Single replacements in a nanobody modelled against a Gallaecimonas SnoaL-like protein

The target was a SnoaL-like domain-containing protein from Gallaecimonas, and the sequence used may represent one domain of it. The site was a surface of helices, strands and loops that mixed aromatic and aliphatic side chains with polar and charged ones. Every structure and binding outcome described here was predicted by computation, not measured.

Target sequence: MRLLYLLFLLLSTAAMANQDPLLLARKYMQAYTAMDYGELEQLYHFDAVFEDPSAAVQGNSQKLAGRQAILGFLKKAQRGVGQIRFVENNHMVIGSWVILVGEYHYLVSGPQFGLGPQPVWIVVKGITELNVDTGNQQIRTHRDMLDYEALPEQLQ

Starting nanobody (VHH) sequence: EVQLQASGGGFVQPGGSLRLSCAASGYTSSLKGVGWFRQAPGKEREFVSAIIWSKRITTYYADSVKGRFTISRDNSKNTVYLQMNSLRAEDTATYYCAPIPLNPMGGNLDDYDYWGQGTQVTVSS

Backbone model:
Amino acid sequence: MRLLYLLFLLLSTAAMANQDPLLLARKYMQAYTAMDYGELEQLYHFDAVFEDPSAAVQGNSQKLAGRQAILGFLKKAQRGVGQIRFVENNHMVIGSWVILVGEYHYLVSGPQFGLGPQPVWIVVKGITELNVDTGNQQIRTHRDMLDYEALPEQLQ
Amino acid sequence: EVQLQASGGGFVQPGGSLRLSCAASGYTSSLKGVGWFRQAPGKEREFVSAIIWSKRITTYYADSVKGRFTISRDNSKNTVYLQMNSLRAEDTATYYCAPIPLNPMGGNLDDYDYWGQGTQVTVSS
């Protein structure tokens, strides 16, 4: 009786975790900030979309369609980035959408980014919106809305 | 895409002064920062100075030029200046200007295609 009840609880909690959009979003964010392109290849839908319309303030908004296009972009864009962290301040879950509010912390190469001779920590605050597929344990959309205009003040 | 063109180089004696100009054209409404770089023959391009003008004006200098060089901007002319005082032989190089990336996810200057010809600064006795 106790053993069967414990097995039912374990199966029920595992099924609930597999259906949890937030857990999948956080798993993705860990792979994304670790720059783990092998794990990201498994986590992206074949047709996944990566967007950063907030980069338009630099004349460089991004919209990438497809797993391989996203991975190619990340490998290129993240050259000279030594470390990425995401500090989650808040979240919201609406169906398959997970909205993460927080801060990206980047350790970037000074010479490659025009920021002097030494590595520099850069903090970018904002929102990452993820559309997740808990059935397949994959990510359909990654969309950033980040405050790039605040960067000059922190580099003082 | 924005294009930046450096000018104002020349020959000068040690201790002399020059003012370089970086004129912006094309997609300038999104331009929020300009950096100066220099490259001597057989050496890698190195950072000299930067100015960023989002909400505030912020300036940066390499240690080797701090106190001798001053970067400034004329917003009405879309032009950034580098005032170079107390010039030394080691400042001899081709000087370039480029946009400063404000997005760590796509601002790597190794991918910037519009360096142009630059402007030659030669400091010799």
């Amino acid at each position: 009786m106790r053993l069967l009840y414990l097995l039912f609880l374990l199966l029920s909690t595992a099924a609930m975790a597999n259906q949890d959009p937030l857990l999948l979003a956080r798993k993705y964010m860990q792979a994304y900030t670790a720059m783990d392109y092998g794990e990201l290849e498994q986590l992206y839908h074949f047709d996944a979309v990566f967007e950063d319309p907030s980069a338009a303030v630099q004349g460089n908004s991004q919209k990438l369609a497809g797993r391989q296009a996203i991975l190619g972009f990340l490998k290129k864009a993240q050259r000279g980035v030594g470390q990425i962290r995401f500090v989650e301040n808040n979240h919201m879950v609406i169906g398959s959408w997970v909205i993460l509010v927080g801060e990206y912390h980047y350790l970037v190469s000074g010479p490659q980014f025009g920021l002097g001779p030494q590595p520099v920590w850069i903090v970018v605050k904002g929102i990452t919106e993820l559309n997740v597929d808990t059935g397949n344990q994959q990510i359909r959309t990654h969309r950033d809305m980040l405050d790039y205009e605040a960067l000059p003040e922190q580099l003082q | 895409e924005v294009q930046l063109q450096a000018s104002g180089g020349g020959f000068v004696q040690p201790g002399g002064s020059l003012r370089l100009s970086c004129a912006a054209s094309g997609y300038t409404s999104s331009l929020k920062g300009v950096g100066w770089f220099r490259q001597a023959p057989g050496k890698e391009r190195e950072f000299v100075s930067a100015i960023i003008w989002s909400k505030r004006i912020t300036t940066y200098y390499a240690d080797s030029v701090k106190g001798r060089f001053t970067i400034s901007r004329d917003n009405s002319k879309n032009t950034v200046y580098l005032q170079m005082n107390s010039l030394r032989a080691e400042d001899t190089a081709t000087y370039y200007c480029a946009p400063i990336p404000l997005n760590p996810m796509g601002g790597n200057l190794d991918d910037y295609d519009y360096w142009g010809q630059g402007t030659q600064v030669t400091v010799s006795s």

Residues were numbered sequentially along each chain, without an antibody numbering scheme. A script chose the replacements, all in the binder. Each mutant was compared with the parent, meaning the best design up to that point.

Mutant 1. P104D replaced a CDR3 proline that rested against Tyr106 and Ile122, both on target strands. The modelled interaction became weaker. The mutant could not be placed reliably on the target, so its contacts were unknown. Proline restricts the backbone and offers a nonpolar ring, and aspartate probably gave up both advantages while bringing a charge to a hydrophobic patch.

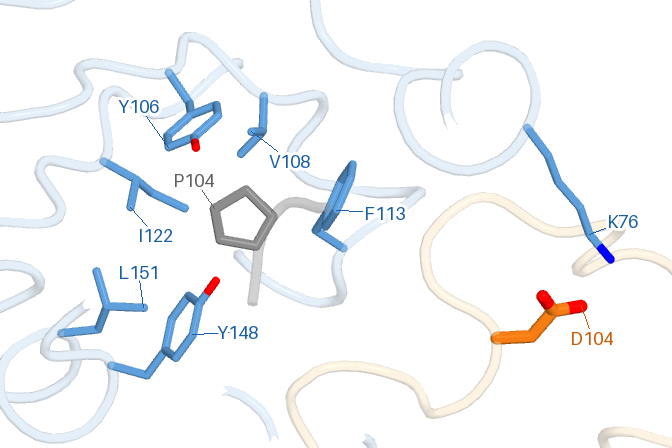
P104D laid onto the parent's pose near target Tyr106, Ile122 and Tyr148, with the old side chain gray, the new one orange and target residues blue. Throughout, dashed lines are the polar contacts of just the one model drawn; only those that persist from model to model count as bonds in the text.

Mutant 2. N108S shortened a CDR3 asparagine that hydrogen-bonded to the backbone of target Arg79. The result was a weaker modelled interaction, with no dependable binding geometry. Serine can also form hydrogen bonds, but its hydroxyl may have been too close to the loop to reach the same partner.

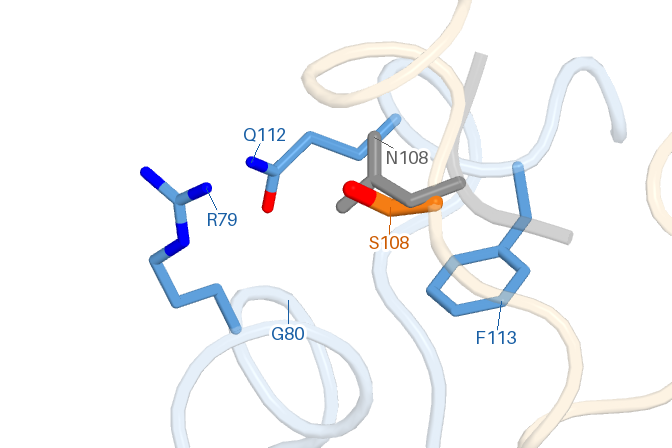
N108S beside target Arg79, Gly80, Gln112 and Phe113.

Mutant 3. N103S changed a CDR3 asparagine that lay against target Tyr148 and hydrogen-bonded to it. The modelled interaction grew stronger, and this mutant became the parent. Ser103 bonded to target Asn60 and, through its own backbone, to target Gln58. The binder also shifted, bringing its Glu1, Lys32 and Ile52 against target Gly59, Pro152 and Leu155, respectively, while losing contacts that included the bond from binder Ser54 to the target Glu149 backbone. The smaller polar residue may have let the loop settle into a better arrangement.

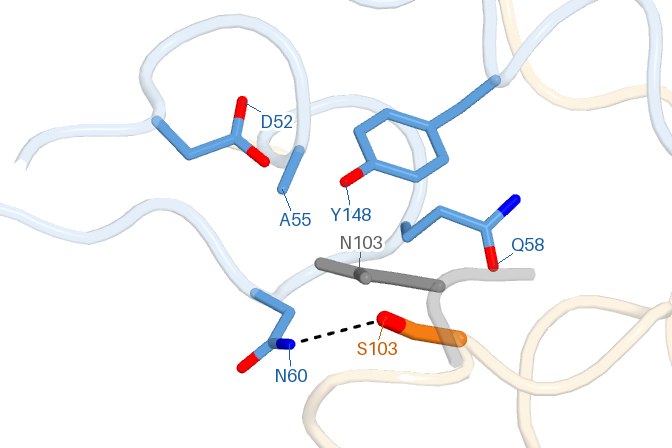
N103S with target Gln58, Asn60 and Tyr148.

Mutant 4. T58I was made in CDR2, where the threonine only grazed target Gln156. It weakened the modelled interaction. Ile58 did meet target Pro152 and Leu155, but the binder moved, losing the contacts of its Glu1 and Lys32 and rearranging those of its Phe47. The local hydrophobic gain apparently did not repay the disturbance elsewhere.

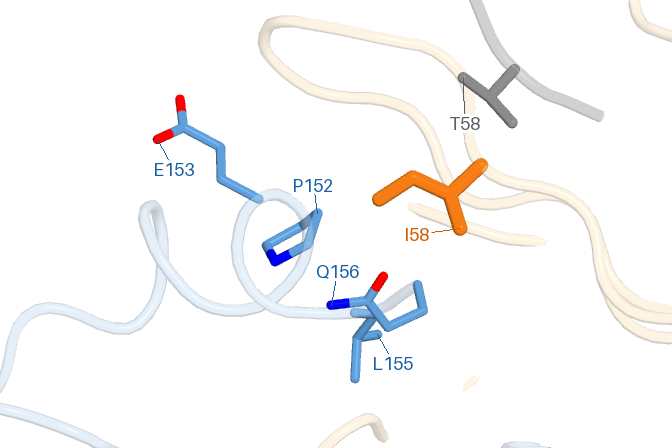
T58I near target Pro152, Glu153, Leu155 and Gln156.

Mutant 5. P104S put serine in place of the CDR3 proline that sat on target Tyr106 and Ile122. The modelled interaction was much weaker, and the prediction yielded no trustworthy pose. Because serine is neutral, charge alone was unlikely to explain the earlier aspartate result. Loss of the proline ring was the common factor.

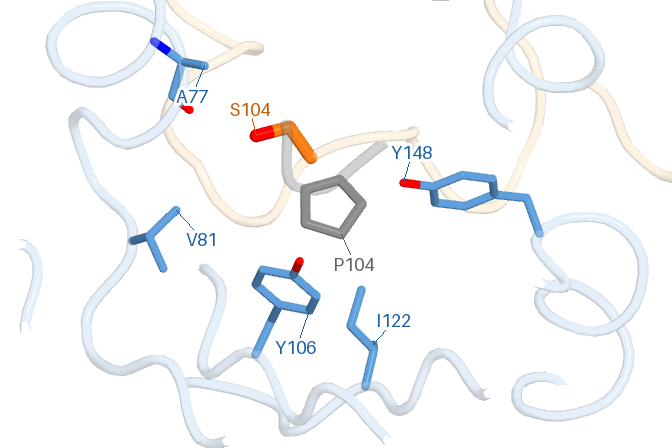
P104S laid onto the parent's pose among target Val81, Tyr106, Ile122 and Tyr148.

Mutant 6. L109W enlarged a CDR3 leucine that, in this parent, leaned on target Lys76 and Ala77. A weaker modelled interaction followed. Trp109 lay instead against target Pro111, Gln112 and Phe113. Binder Met105 gained contact with target Gln78, while binder Glu1 left target Gly59. The bulky indole may have been accommodated only by moving this part of the loop.

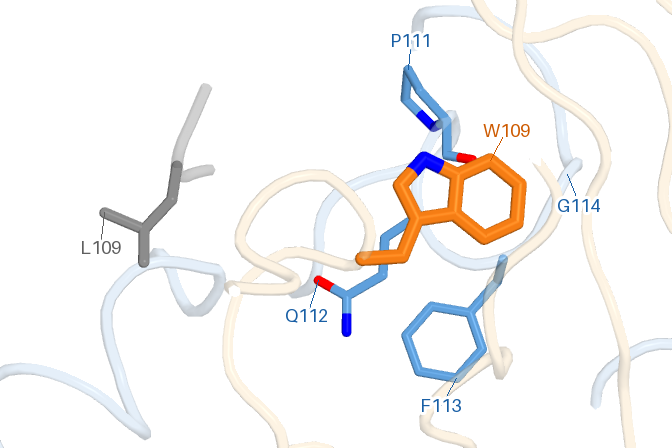
L109W with target Pro111, Gln112, Phe113 and Gly114, the parent binder laid onto the mutant's pose.

Mutant 7. L109E introduced a negative charge at the same leucine, next to target Lys76 and Ala77. The modelled interaction again weakened, although Glu109 formed a salt bridge with target Arg79 and binder Ser103 came against target Tyr148. Exposed salt bridges often yield little because both partners must shed water. Together with the tryptophan result, this suggested that a medium-sized aliphatic residue suited the position.

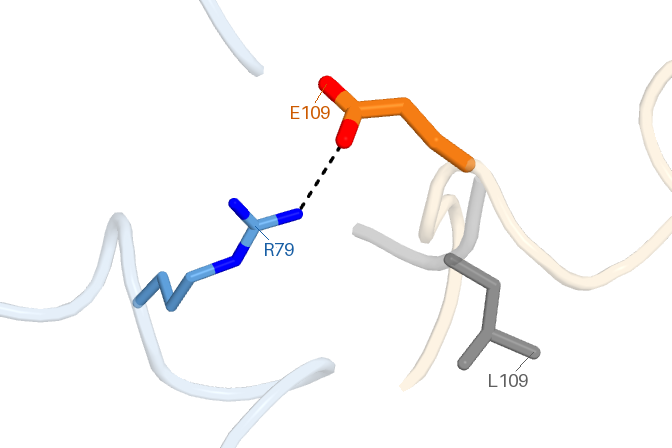
L109E with target Arg79, the parent binder laid onto the mutant's pose.

Mutant 8. D110Y replaced a CDR3 aspartate that had no persistent contact with the target in this parent. This strengthened the modelled interaction, and the mutant, N103S/D110Y, was carried forward. Tyr110 lay against target Arg79, whose long, flat-ended side chain is a good partner for an aromatic ring. Binder Ser30 gained a hydrogen bond to target Glu149, and binder Met105 and Leu109 met target Tyr106 and Gln112, respectively, while Pro104 lost touch with target Ile122. The benefit may have come from these wider adjustments as well as from the ring.

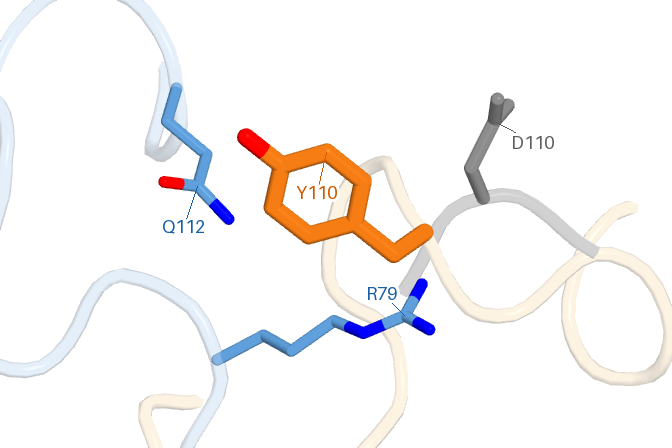
D110Y beside target Arg79 and Gln112.

Mutant 9. Y114R altered a tyrosine at the end of CDR3 that hydrogen-bonded to the backbone of target Gln58 and rested on target Asn60. The modelled interaction weakened sharply. Arg114 found no lasting partner, and the binder's N-terminus lost its hold too: Glu1 no longer bonded to the target Ser61 backbone, and Val2 left target Ala56 and Val57. The rigid ring had probably helped to seat this whole edge of the interface, which a flexible, charged side chain could not do.

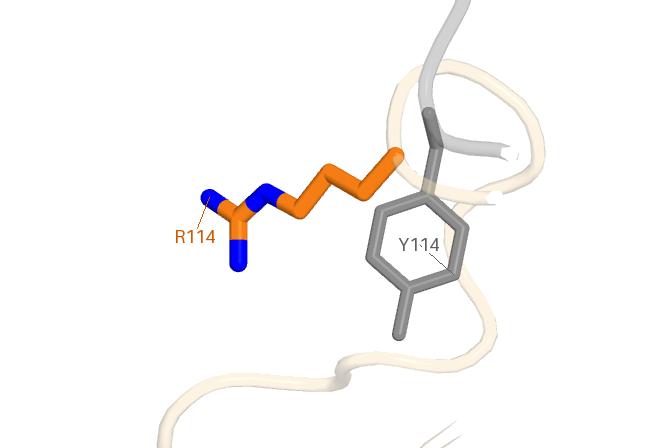
Y114R, with the parent binder laid onto the mutant's pose.

Mutant 10. G107L added a side chain to a CDR3 glycine that just brushed target Asn60. The modelled interaction was weaker than the parent's. Leu107 made only glancing contact with target Asn60 and Ala77, and hydrogen bonds were lost from binder Glu1 to the target backbone at Asn60 and Ser61, and from binder Ser30 to target Glu149. Leucine may have restricted a turn that needed glycine's flexibility while burying little surface in return.

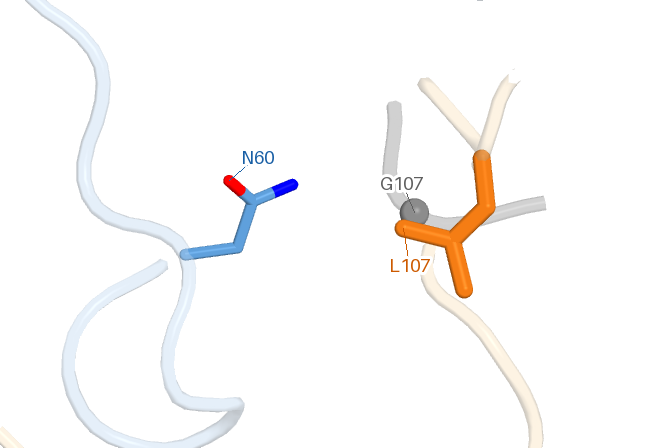
G107L beside target Asn60.

Mutant 11. G33A added a methyl group to a CDR1 glycine in marginal contact with target Pro152. The modelled interaction became far weaker, and no reliable pose emerged. So slight a contact did not explain an effect this large. The methyl group may have crowded the binder's own loops or their approach to the target.

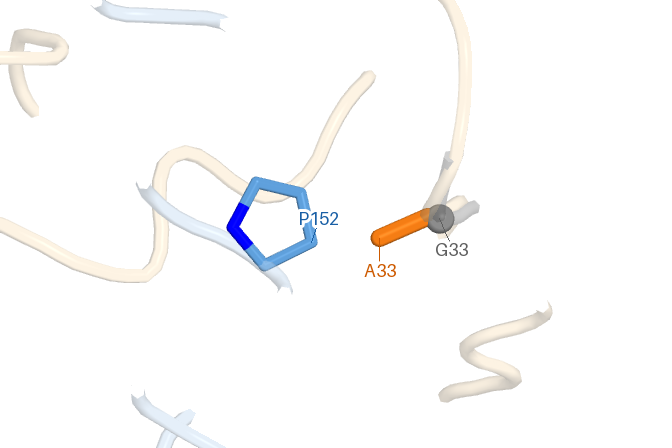
G33A laid onto the parent's pose beside target Pro152.

Mutant 12. I100W enlarged a CDR3 isoleucine that only skimmed target Phe113, Gly114, Pro152 and Leu155. The modelled interaction became stronger, making N103S/D110Y/I100W the parent. Trp100 packed against target Leu115 and Leu155, and its broad ring probably filled hydrophobic space that isoleucine had left open. Binder Tyr27 also reached target Ala56, and hydrogen bonds appeared from binder Ser54 to target Gln156 and from the Ser103 backbone to target Gln58. A bond from binder Asn108 to the target Ala77 backbone was lost.

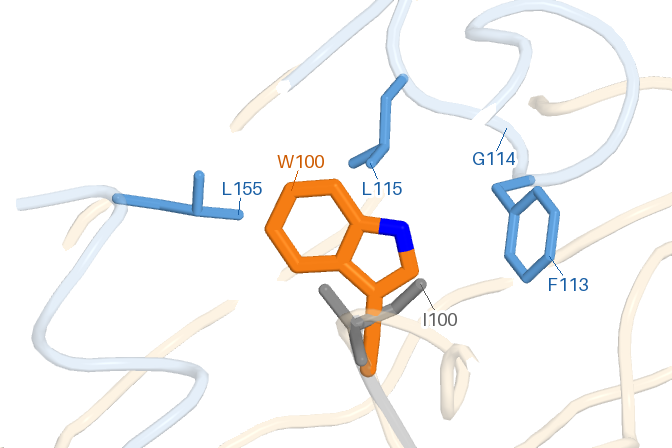
I100W among target Phe113, Gly114, Leu115 and Leu155.

Mutant 13. G106A changed a CDR3 glycine that formed a main-chain hydrogen bond with the backbone of target Ala77. The modelled interaction was essentially unchanged, and the parent was kept. Ala106 touched target Gln58 and Tyr148 and bonded through its backbone to target Asn60. Binder Met105 lost its own backbone bond to that asparagine, and binder Tyr27 left target Ala56, so gains and losses appeared to cancel.

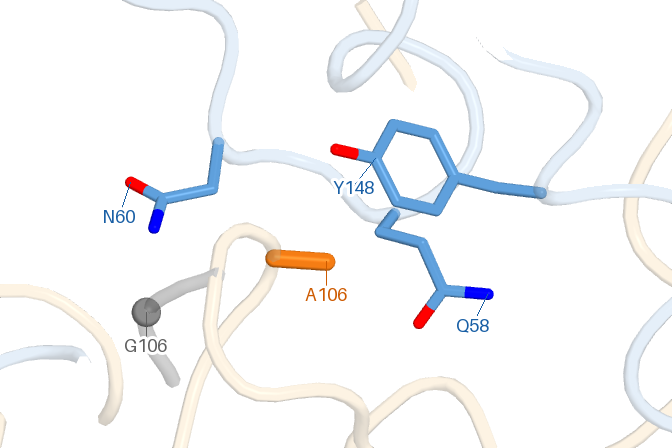
G106A with target Gln58, Asn60 and Tyr148, the parent binder laid onto the mutant's pose.

Mutant 14. Y110D restored the starting aspartate in place of the tyrosine, which now lay against target Arg79 and Gln112. The modelled interaction stayed about as strong, and tyrosine was retained. Asp110 formed a salt bridge with target Arg79, while neighboring CDR3 contacts were exchanged: Met105, for example, moved from target Tyr106 to Ala77. With Trp100 present, either residue seemed able to engage the arginine, so the earlier advantage of tyrosine probably depended on its background.

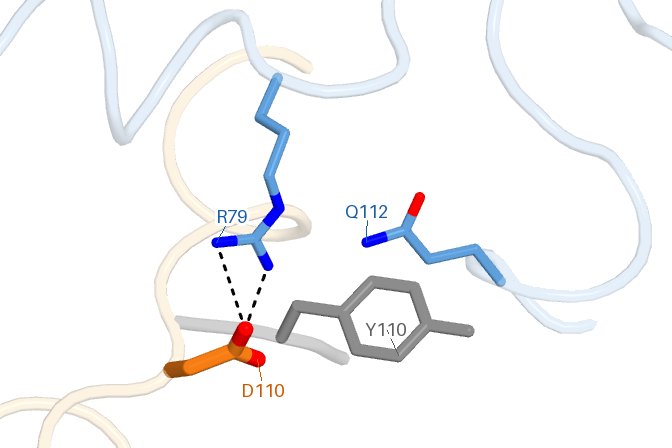
Y110D beside target Arg79 and Gln112.

Mutant 15. P104L placed leucine at the CDR3 proline, which in this parent rested on target Tyr106. The modelled interaction was greatly weakened. Leu104 nevertheless kept that contact and added target Val81 and Phe113, so the contacts alone did not account for the result. Hydrophobicity was evidently insufficient, pointing again to proline's compact shape or its restraint of the backbone.

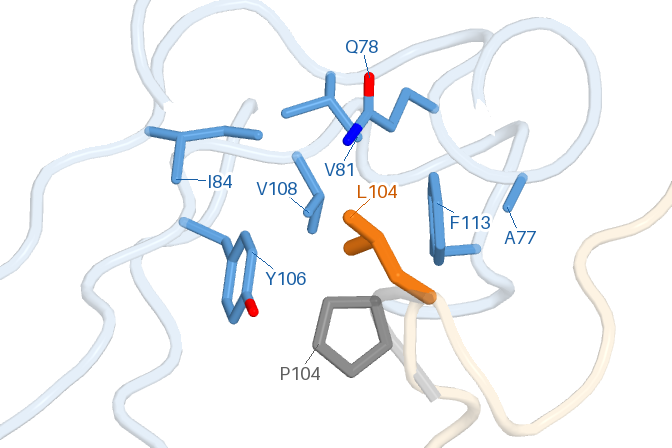
P104L among target Val81, Tyr106, Val108 and Phe113.

Mutant 16. S30N lengthened a CDR1 serine that touched target Val57 and Glu149 and hydrogen-bonded to the glutamate. The mutant had a weaker modelled interaction. Asn30 preserved the bond to Glu149 but not the contact with Val57. Binder Tyr27 also left target Ala56 and Val57, and the Met105 backbone lost its bond to target Asn60. The larger amide may have pushed CDR1 away from a close fit.

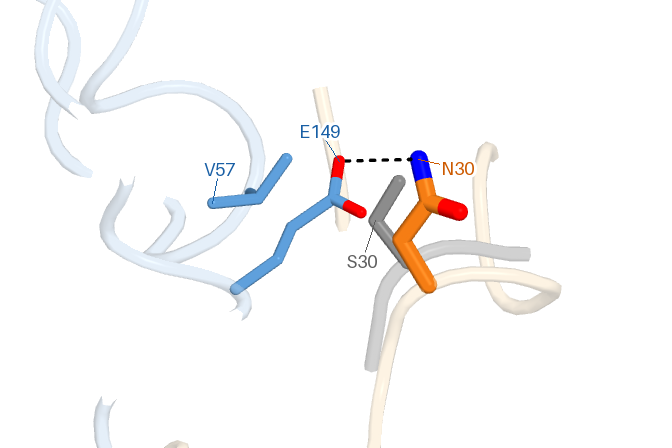
S30N with target Val57 and Glu149.

Mutant 17. P104T substituted a small, branched residue for the proline lying on target Tyr106. The modelled interaction weakened. Thr104 contacted target Val81 and Tyr106, and binder Ser54 came against target Glu153. Since charged, polar and hydrophobic replacements had all fallen short of their parents, the most consistent inference was that the proline ring held the loop in a favorable shape.

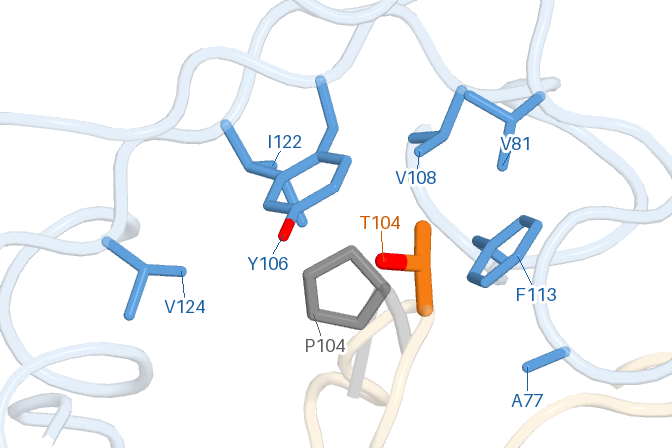
P104T among target Val81, Tyr106, Phe113 and Ile122.

The best design overall was mutant 12, carrying I100W/N103S/D110Y. Its modelled interaction was much stronger than that of the starting nanobody, and its interface was predicted with confidence.

Final sequence: EVQLQASGGGFVQPGGSLRLSCAASGYTSSLKGVGWFRQAPGKEREFVSAIIWSKRITTYYADSVKGRFTISRDNSKNTVYLQMNSLRAEDTATYYCAPWPLSPMGGNLYDYDYWGQGTQVTVSS

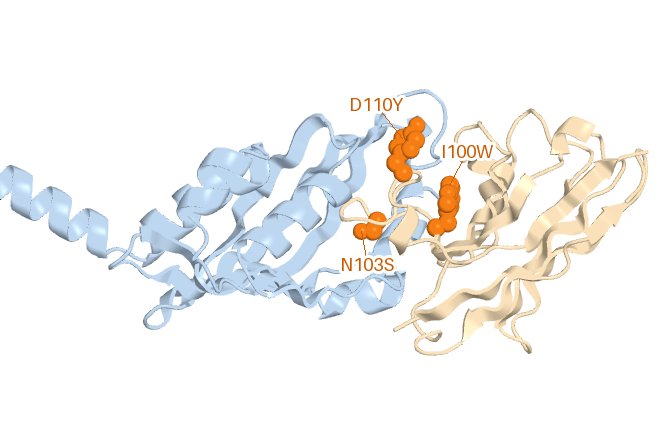
The whole final complex, with the target pale blue, the binder pale orange and the side chains that differ from the start as orange spheres.

Against this target, the predictions favored an interface carried mainly by CDR3. They preferred a large aromatic at binder position 100 to reach target Leu115 and Leu155, a small polar residue at 103 beside target Gln58, and proline at 104 on target Tyr106. Asparagine suited 108, where it bonded to the target Arg79 backbone, and leucine suited 109. Position 110 accepted tyrosine or aspartate against target Arg79 in the final background. Tyrosine at 114 engaged target Gln58 and Asn60 and appeared to support the binder's N-terminal contacts. In CDR1, the small Ser30 fitted between target Val57 and Glu149. The final model also showed salt bridges from binder Lys32 and Lys55 to target Glu149 and Glu153, and from binder Asp111 and Asp113 to target Lys76, although no mutant tested these.

The predictions argued most strongly against replacing binder Pro104, Tyr114 or Gly33. They also disfavored leucine at 107, isoleucine at 58, and a bulky or acidic residue at 109, whereas alanine was tolerated at 106. New contacts at a replaced residue were a poor guide by themselves, since several mutants gained them and still had a weaker modelled interaction.